# Reading a nanobody interface on a Roadblock/LAMTOR2 domain protein, one substitution at a time

Target, a Roadblock/LAMTOR2 domain-containing protein from an unclassified Caldivirga (possibly one domain of it): MSKSGLMVRLRELVDSYLRDVGGDVLGIIITNDEGLPIMYRTLIDLDVNAISALYTLAANQLKGLGLKTRLGDVEYMLVSYSGYVLYAERLYGDLTLIAVAGKDASIGIVMYVTGKYAERFNESLRSMKTG

Starting binder, a 125-residue nanobody: QVQLVESGGGLVQTGGSLRLSCAASGRISSNALIGWFRQAPGKEREFVSSIDLRGGNTFYANSVKGRFTISRDNAKNTVYLQMNSLKAEDTAVYYCAAHEDDLYFVRHPEFYDYWGQGTQVTVSS

A model of the two together, with the target as the first chain:
Amino acid sequence: MSKSGLMVRLRELVDSYLRDVGGDVLGIIITNDEGLPIMYRTLIDLDVNAISALYTLAANQLKGLGLKTRLGDVEYMLVSYSGYVLYAERLYGDLTLIAVAGKDASIGIVMYVTGKYAERFNESLRSMKTG
Amino acid sequence: QVQLVESGGGLVQTGGSLRLSCAASGRISSNALIGWFRQAPGKEREFVSSIDLRGGNTFYANSVKGRFTISRDNAKNTVYLQMNSLKAEDTAVYYCAAHEDDLYFVRHPEFYDYWGQGTQVTVSS
């Protein structure tokens, strides 16, 4: 797939995702398992490096907990801060989609829409790795 | 239309420092991501560092983290790469590149729209 075609598809996907969450998501970051941002779009100023790195450190601790206690793999994380909500969902391979939502966001909608779009993100990102 | 011109390359000894400049002609989007890539002979172009002009987020390849610092001077429409503690492995042609989009792809050269002609950096012992 050409760079132009993949870029158009990913932009349309991100635009559609942000529309479907109804304005509740203020930033989206895709990070790898080392905490390095791969792709992001923010509607407010966010410290993308800190979010990606510190999320990854926390997720690694929870992964370790799941392994040691045999609870299994972490599938998603939801953290409610005083000002924002962070929702993170596992994507294909070693990637994670992190959504930062407003404090009053409809969390059920954020989780549902993000999960629905995760498969579409996976399809496009798998194509990028092979292209 | 944006044109990018690199400067500041040259010959330096191991442990030395260089500062690369990337001057943009024309008006760069306030949302642009400006990056540095390098290519050694026989190798693929690899990511070095980038900075987003809107939020000021900076990114580094692991091989240069702690030694290189990217910064910007918006008044001069210029991005800088300060390279300290240089090693022989840093020898390459360094390219400045611009990604003019608000959906940022940080580390993949295929998403950068504009490229400079490159400046040679040679690190000798």
């Amino acid at each position: 797939m050409s760079k132009s075609g993949l870029m158009v598809r990913l932009r349309e996907l991100v635009d559609s995702y942000l529309r479907d969450v109804g304005g509740d998501v203020l930033g989206i970051i895709i990070t790898n398992d080392e905490g390095l941002p791969i792709m992001y779009r923010t509607l407010i100023d966010l410290d993308v490096n800190a979010i990606s790195a510190l999320y990854t450190l926390a997720a690694n601790q929870l992964k370790g907990l799941g392994l040691k206690t045999r609870l299994g793999d972490v599938e998603y994380m939801l953290v409610s801060y005083s000002g924002y909500v962070l929702y993170a969902e596992r994507l294909y391979g070693d990637l994670t989609l992190i959504a930062v939502a407003g404090k009053d966001a409809s969390i059920g909608i954020v989780m549902y829409v993000t999960g629905k779009y995760a498969e579409r993100f996976n399809e496009s990102l798998r194509s990028m790795k092979t292209g | 239309q944006v044109q990018l011109v690199e400067s500041g390359g040259g010959l330096v000894q191991t442990g030395g420092s260089l500062r690369l400049s990337c001057a943009a002609s024309g008006r760069i989007s306030s949302n642009a991501l400006i990056g540095w890539f390098r290519q050694a002979p026989g190798k693929e172009r690899e990511f070095v560092s980038s900075i987003d002009l809107r939020g000021g987020n900076t990114f580094y390849a692991n091989s240069v983290k702690g030694r290189f610092t990217i910064s910007r001077d918006n008044a001069k429409n210029t991005v800088y790469l300060q390279m300290n503690s240089l090693k022989a492995e840093d020898t390459a042609v360094y390219y400045c590149a611009a990604h003019e989009d608000d959906l940022y792809f940080v580390r993949h050269p295929e998403f950068y729209d504009y490229w400079g002609q490159g400046t040679q950096v040679t690190v000798s012992s």

All structures and binding effects described here were computed; none was measured. Numbering simply runs along each chain, so the nanobody positions follow no antibody scheme.

The site on the target combined three surfaces. One was helical, with K3, L6, M7, L10, R11 and V14 near the start of the chain and M128 near its end. The second was a strand, I38 to T42. The third was made of loops on either side of that strand, L36-P37 and L43-D47, leading into V48 and N49. It was a largely greasy surface with positive charges at K3, R11 and R41.

The nanobody met it with CDR2 and a long CDR3. In CDR2, F59 lay against P37, Y40, V48 and N49, while N57 and R54 used their side chains to hydrogen-bond to the target's backbone. In CDR3, Y104 and V106 paired backbone to backbone with Y40 and I38. L103, F105 and F111 covered the greasy helical side, and several acidic residues faced the positive charges.

Each design below was compared with the working design, meaning the best one up to that point.

## 1. F59V and F111Q

This design carried two substitutions. F59, in CDR2, touched P37, Y40, V48 and N49 on the target. F111, late in CDR3, touched K3, M7 and M128. One aromatic became a smaller aliphatic residue, the other a polar amide.

The pair was predicted to destabilize the complex, so the working design stayed as it was. V59 kept only P37, and Q111 kept only M7. The binder's L103 also lost M7 and L10, though it gained R41. A likely reason is that less greasy surface was buried, but the two substitutions were not separated here.

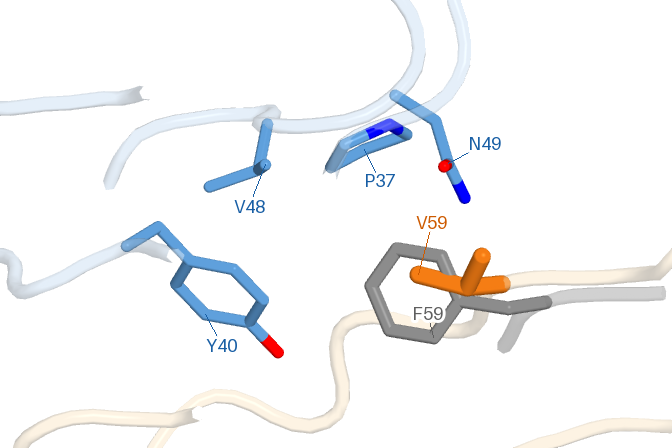
Close-up of F59V with the old side chain in gray, the new one in orange and target residues P37, Y40, V48 and N49 in blue. Only one of the repeated predictions is pictured each time, with dashes for its possible hydrogen bonds; the text counts only contacts that most of the models share.

## 2. V106I

V106 sat in the middle of CDR3, where its backbone paired with that of I38 and its side chain lay on Y40. Isoleucine is also aliphatic, and one carbon larger.

Complex stability was predicted to be about the same, and the substitution was not carried forward. I106 kept the backbone pairing and reached P37 and I38 as well as Y40, while L103 lost its contact with M7. The gain and the loss may roughly have offset each other.

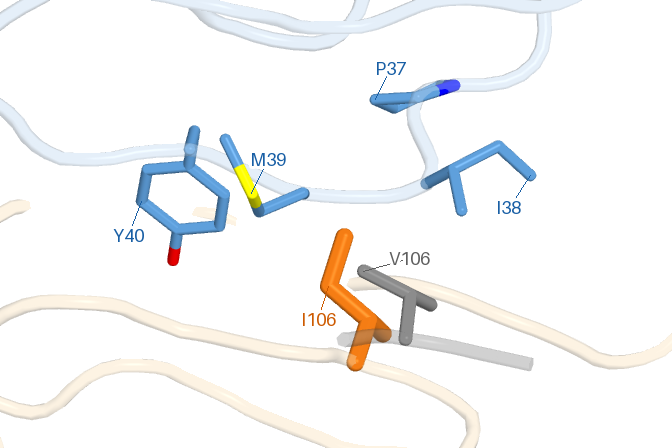
Close-up of V106I beside target residues P37, I38, M39 and Y40.

## 3. V106S

The same position was changed again, still from valine, with its I38 backbone pairing and its Y40 contact. Serine is smaller and carries a hydroxyl.

This design was predicted to destabilize the complex strongly, and V106 stayed. The model could not place the binder reliably, so there are no new contacts to interpret. The likely inference is that a small polar side chain is a poor substitute for an aliphatic one against P37, I38 and Y40.

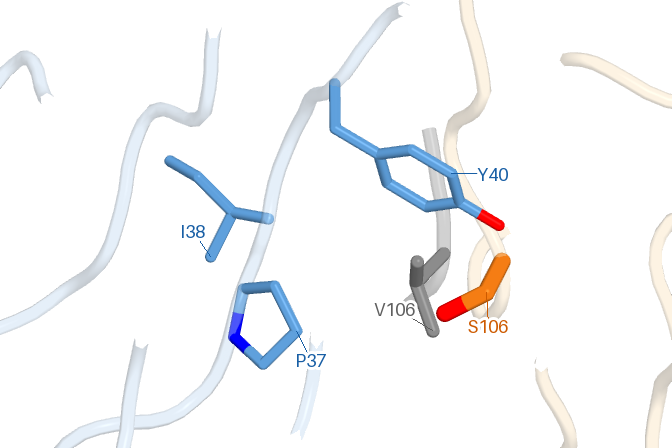
Close-up of V106S beside target residues P37, I38 and Y40.

## 4. Y104K

Y104, in CDR3, paired its backbone with that of the target's Y40 and laid its ring against the same residue. Lysine exchanges that ring for a long, flexible, positively charged chain.

The substitution was predicted to stabilize the complex, and K104 entered the working design. K104 kept both the backbone pairing and the contact with Y40. Elsewhere, D102 lost its salt bridge with R41, D113 lost its own with K3, and F111 moved off K3. The listed contacts therefore do not explain the gain. They show only that the tyrosine ring was not needed to hold Y40.

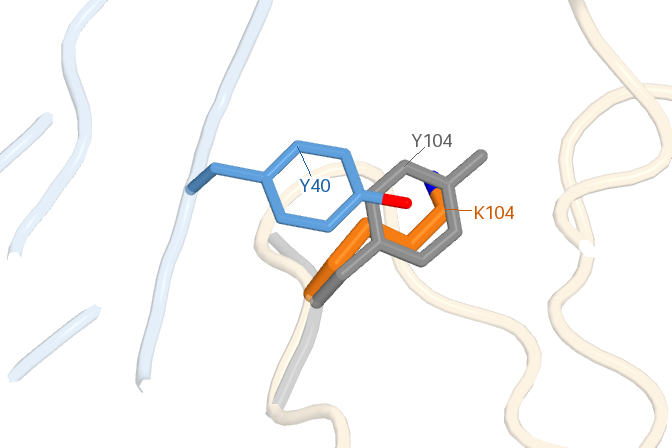
Close-up of Y104K beside target residue Y40.

## 5. D101S

D101, near the start of the CDR3 contacts, touched M7 and formed a salt bridge with R11. Serine removes the charge but can still hydrogen-bond.

No clear change in stability was predicted, and D101 was retained. S101 hydrogen-bonded to R11, and the neighboring D102 formed salt bridges with both R11 and R41. L103 lost M7. D102 may have made up for the missing charge.

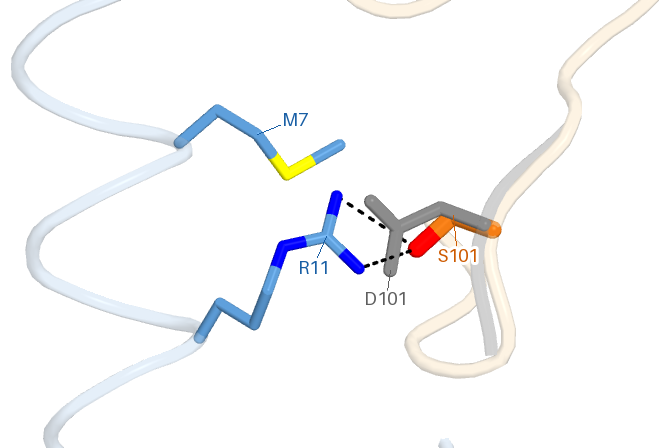
Close-up of D101S beside target residues M7 and R11.

## 6. V106I and R107Y

V106 still paired with I38 and touched Y40. Next to it, R107 lay on L36 and used its side chain to hydrogen-bond to the backbone of P37. The design combined isoleucine at 106 with tyrosine at 107, replacing a positive charge with an aromatic ring.

Together the two were predicted to stabilize the complex, and both joined the working design. I106 again covered P37, I38 and Y40 with its backbone pairing intact. Y107 kept L36 and the P37 hydrogen bond and added I38, while L103 lost M7. Since V106I alone had made little difference in an earlier background, Y107 probably contributed, perhaps because its ring suits this greasy edge. R107Y was never tested alone.

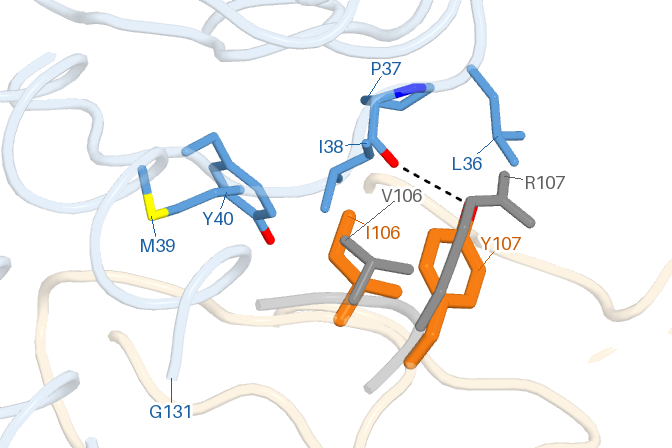
Close-up of V106I and R107Y beside target residues including L36, P37, I38, M39 and Y40.

## 7. G55N and D101S

G55, in CDR2, made only slight contact with D45. D101 touched M7 and R11 and held its salt bridge with R11. The design put a larger polar residue at 55 and serine at 101.

It was predicted to destabilize the complex, and neither substitution was kept. N55 had only glancing contact with D45 and L46, and S101 hydrogen-bonded to R11. Nearby, N57 lost its side-chain hydrogen bond to the backbone of V48 and its contact with that residue. D101S had been roughly neutral earlier, so suspicion falls on G55N, whose added bulk may have disturbed N57.

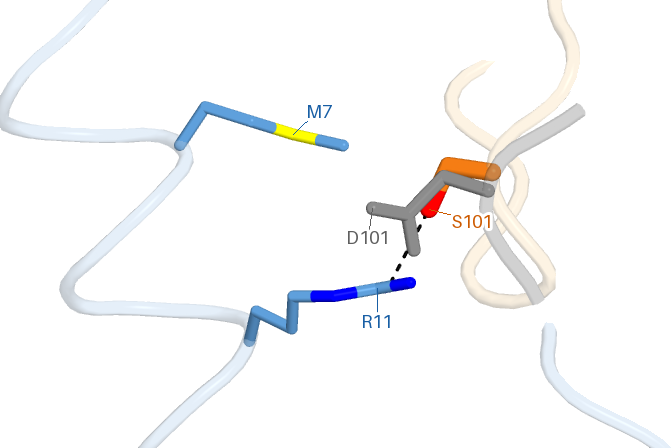
Close-up of D101S beside target residues M7 and R11.

## 8. R54G

In the working design, R54 of CDR2 used its side chain to hydrogen-bond to the backbone of T42 and formed a salt bridge with D45. Glycine has no side chain to do either.

Even so, predicted stability hardly moved, and R54 stayed. G54 had only a slight touch on D45. The two polar contacts apparently added little overall, perhaps because freeing the charged arginine from water offset what they gained.

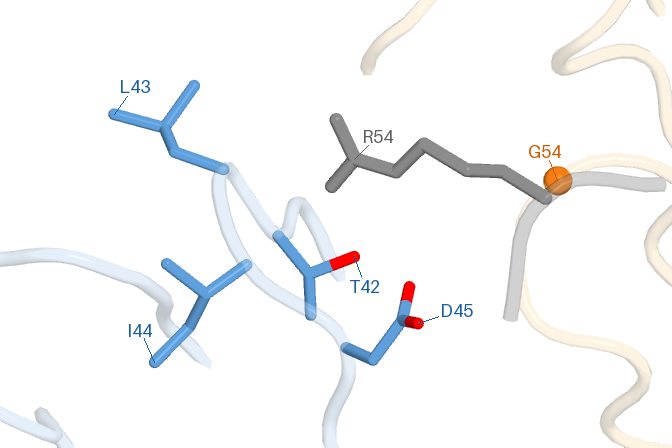
Close-up of R54G beside target residues T42, L43, I44 and D45.

## 9. H108Q

H108 sat in CDR3 without a lasting contact to the target. Glutamine is also polar.

The complex was predicted to be about as stable as before, and H108 remained. Q108 had no lasting target contact either, which fits the result.

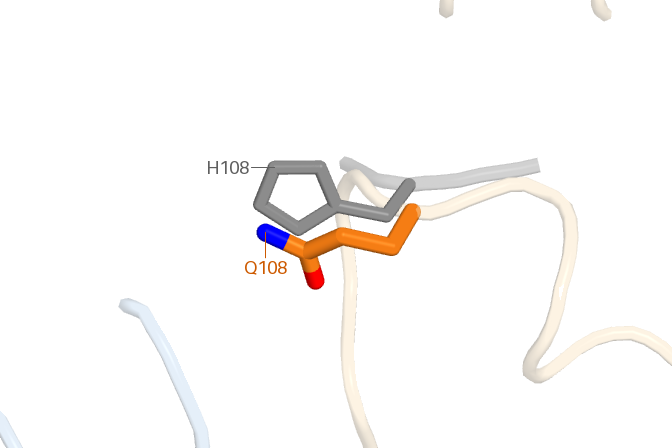
Close-up of H108Q, with no target residue close enough to be drawn.

## 10. G55N and H108Q

This design joined asparagine at 55, where glycine only grazed D45, with glutamine at 108, where histidine had no steady partner.

The combination was predicted to destabilize the complex and was set aside. N55 lightly touched D45 and L46, and Q108 brushed I38 and M128. F105 and F111 both gained M128, but N57 again lost V48, and Y107 lost its hydrogen bond to the P37 backbone. With H108Q about neutral alone, G55N is again the likelier cause, and the disturbance at N57 recurred.

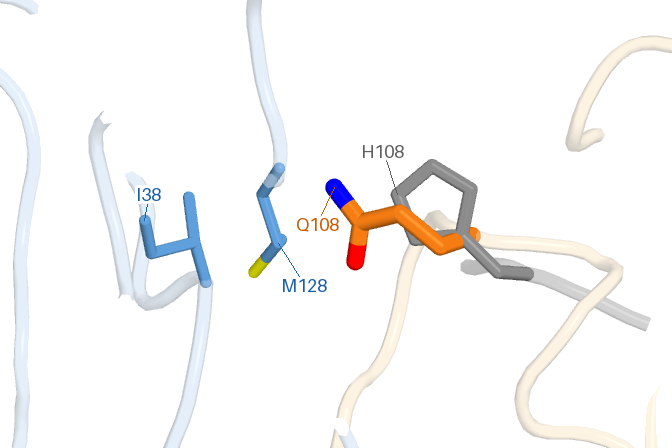
Close-up of H108Q beside target residues I38 and M128.

## 11. R54Q and L103T

R54 held the T42 backbone and D45. L103, in CDR3, lay against L10, V14 and M39. Glutamine removes the arginine's charge, and threonine is smaller and more polar than leucine.

The pair was predicted to leave stability about level, and neither was adopted. Q54 only skimmed D45. T103 kept V14 and M39, lost L10, and both touched and hydrogen-bonded to R41. That new polar contact may have balanced the smaller greasy surface.

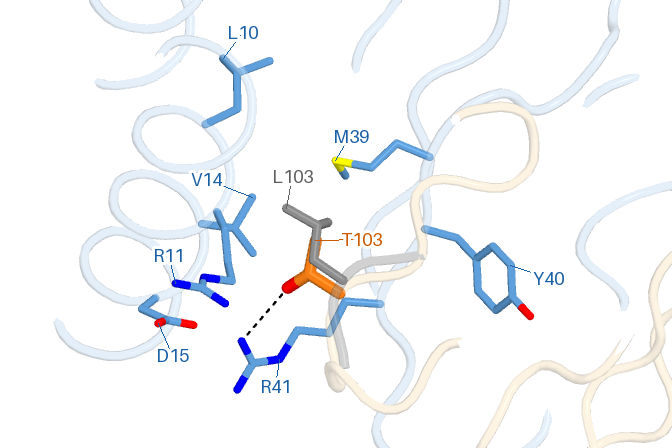
Close-up of L103T beside target residues including L10, R11, V14, M39 and R41.

## 12. E110W

E110, toward the end of CDR3, lay against K3. Tryptophan is much larger and carries no charge.

The substitution was predicted to destabilize the complex, and E110 was kept. W110 still touched K3, so contact alone does not account for the drop. Losing a negative charge beside a positive lysine is the plainest explanation.

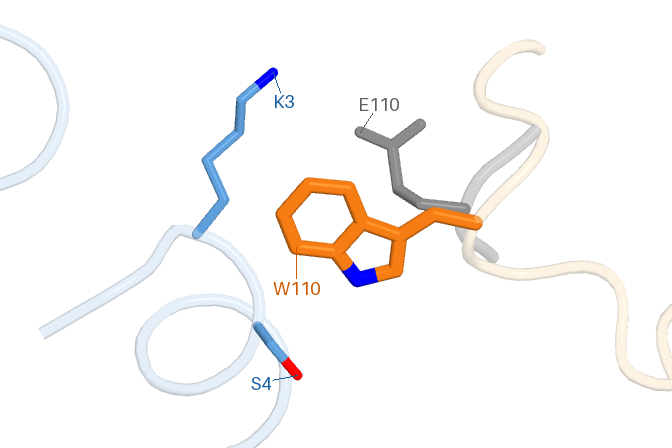
Close-up of E110W beside target residues K3 and S4.

## 13. T58L

T58, in CDR2, hydrogen-bonded to N49 through its own backbone. Leucine swaps a small polar side chain for a larger greasy one.

Little change in stability was predicted, and T58 stayed. L58 kept the N49 bond, as expected when the backbone makes it. Other shifts were larger: R54 lost D45, I106 lost its pairing and contact with I38, and F105 gained M128. Why these came out even is not clear from the contacts.

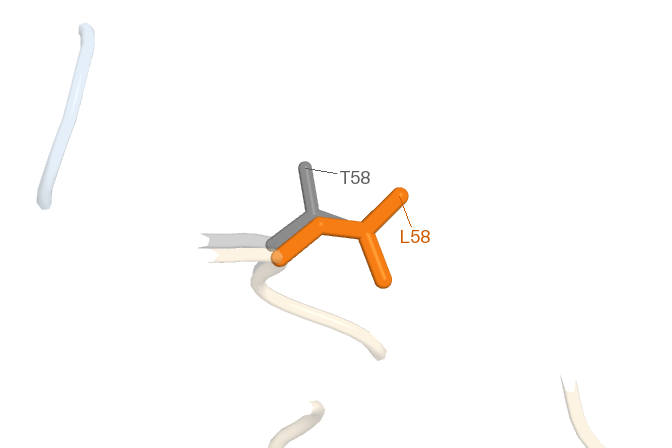
Close-up of T58L, with no target residue close enough to be drawn.

## 14. F59G and L103I

F59 still covered P37, Y40, V48 and N49, and L103 covered L10, V14 and M39. Here F59 became glycine, with no side chain, and L103 became isoleucine, a differently shaped residue of equal size.

A large destabilization of the complex was predicted, and both original residues stayed. G59 had only a trace of contact with N49. I103 kept V14 and M39 and added R11 and R41, while I106 lost its I38 pairing. The emptied patch under F59 is the likelier cause, although the pair was not split.

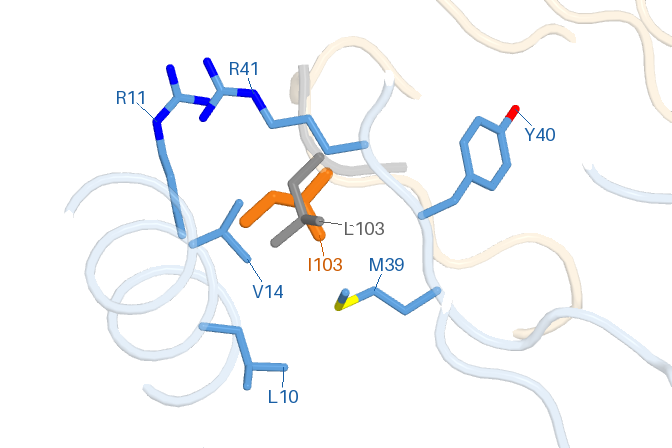
Close-up of L103I beside target residues including L10, R11, V14, M39 and R41.

## 15. F105V and H108Q

F105, in CDR3, touched L10 and M39. H108 still had no steady partner. Valine is a smaller greasy residue than phenylalanine, and glutamine returned at 108.

The two were predicted to stabilize the complex, and both entered the working design. V105 kept M39 alone, and Q108 lightly touched M128. Around them, L103 gained M7, and F111 gained L6 and M128. H108Q had been about neutral alone, so F105V probably mattered more. Its smaller size may have let its neighbors settle against the helices.

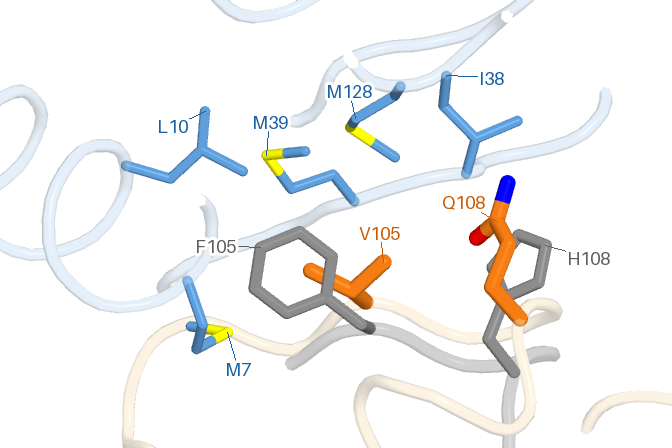
Close-up of F105V and H108Q beside target residues M7, L10, I38, M39 and M128.

## 16. R54L and F111Y

R54 now hydrogen-bonded to the backbones of T42 and L43 and bridged to D45. F111 lay among L6, M7, L10 and M128. Leucine removes the charge at 54, and tyrosine adds a hydroxyl at 111.

This design was predicted to destabilize the complex, and neither substitution was kept. L54 had no lasting contact. Y111 touched K3 and M7 but lost L6, L10 and M128, and L103 lost M39. The added hydroxyl may sit poorly in that greasy pocket, but leucine at 54 could also have contributed.

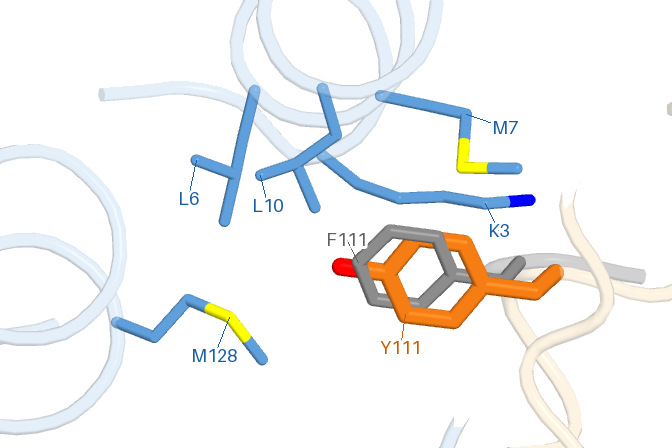
Close-up of F111Y beside target residues K3, L6, M7, L10 and M128.

## The best design

The best design was number 15, which carried Y104K, F105V, V106I, R107Y and H108Q. It was predicted to stabilize the complex by a large margin over the starting nanobody.

Final sequence: QVQLVESGGGLVQTGGSLRLSCAASGRISSNALIGWFRQAPGKEREFVSSIDLRGGNTFYANSVKGRFTISRDNAKNTVYLQMNSLKAEDTAVYYCAAHEDDLKVIYQPEFYDYWGQGTQVTVSS

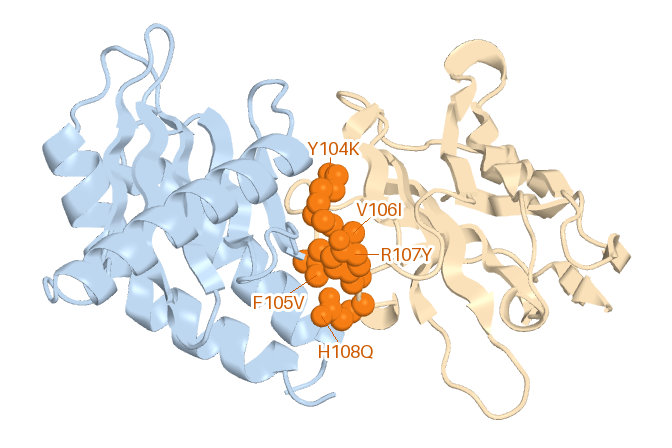
The whole final complex, with the target in pale blue, the binder in pale orange and the side chains that differ from the start as orange spheres.

## What this target wants from a binder

The predictions favor a CDR3 that pairs with the target's strand and keeps an aliphatic side chain at 106. Valine and isoleucine both worked there, while serine was strongly unfavorable. Lysine at 104 was favored over tyrosine, for reasons the contacts do not show. Tyrosine at 107 and valine at 105 look helpful, though each arrived with a partner.

Against the helices, the predictions favor phenylalanine at 111, among L6, M7, L10 and M128. Glutamine and tyrosine there both appeared in weaker designs, each alongside another change. Position 103 seems more forgiving, since threonine was tolerated together with R54Q. Glutamate at 110 suits K3 better than tryptophan does.

In CDR2, a large aromatic at 59 appears to matter for covering P37, Y40, V48 and N49, as valine and glycine both featured in losing pairs. Glycine at 55 is best left alone: asparagine was in two weaker designs, and N57 lost V48 both times. Positions 54, 58, 101 and 108 tolerated some change, so they offer room to adjust other properties, although leucine at 54 remains unresolved.

What to avoid, then, is polarity at 106, lost greasy surface at 59 and 111, added bulk at 55, and loss of the negative charge facing K3.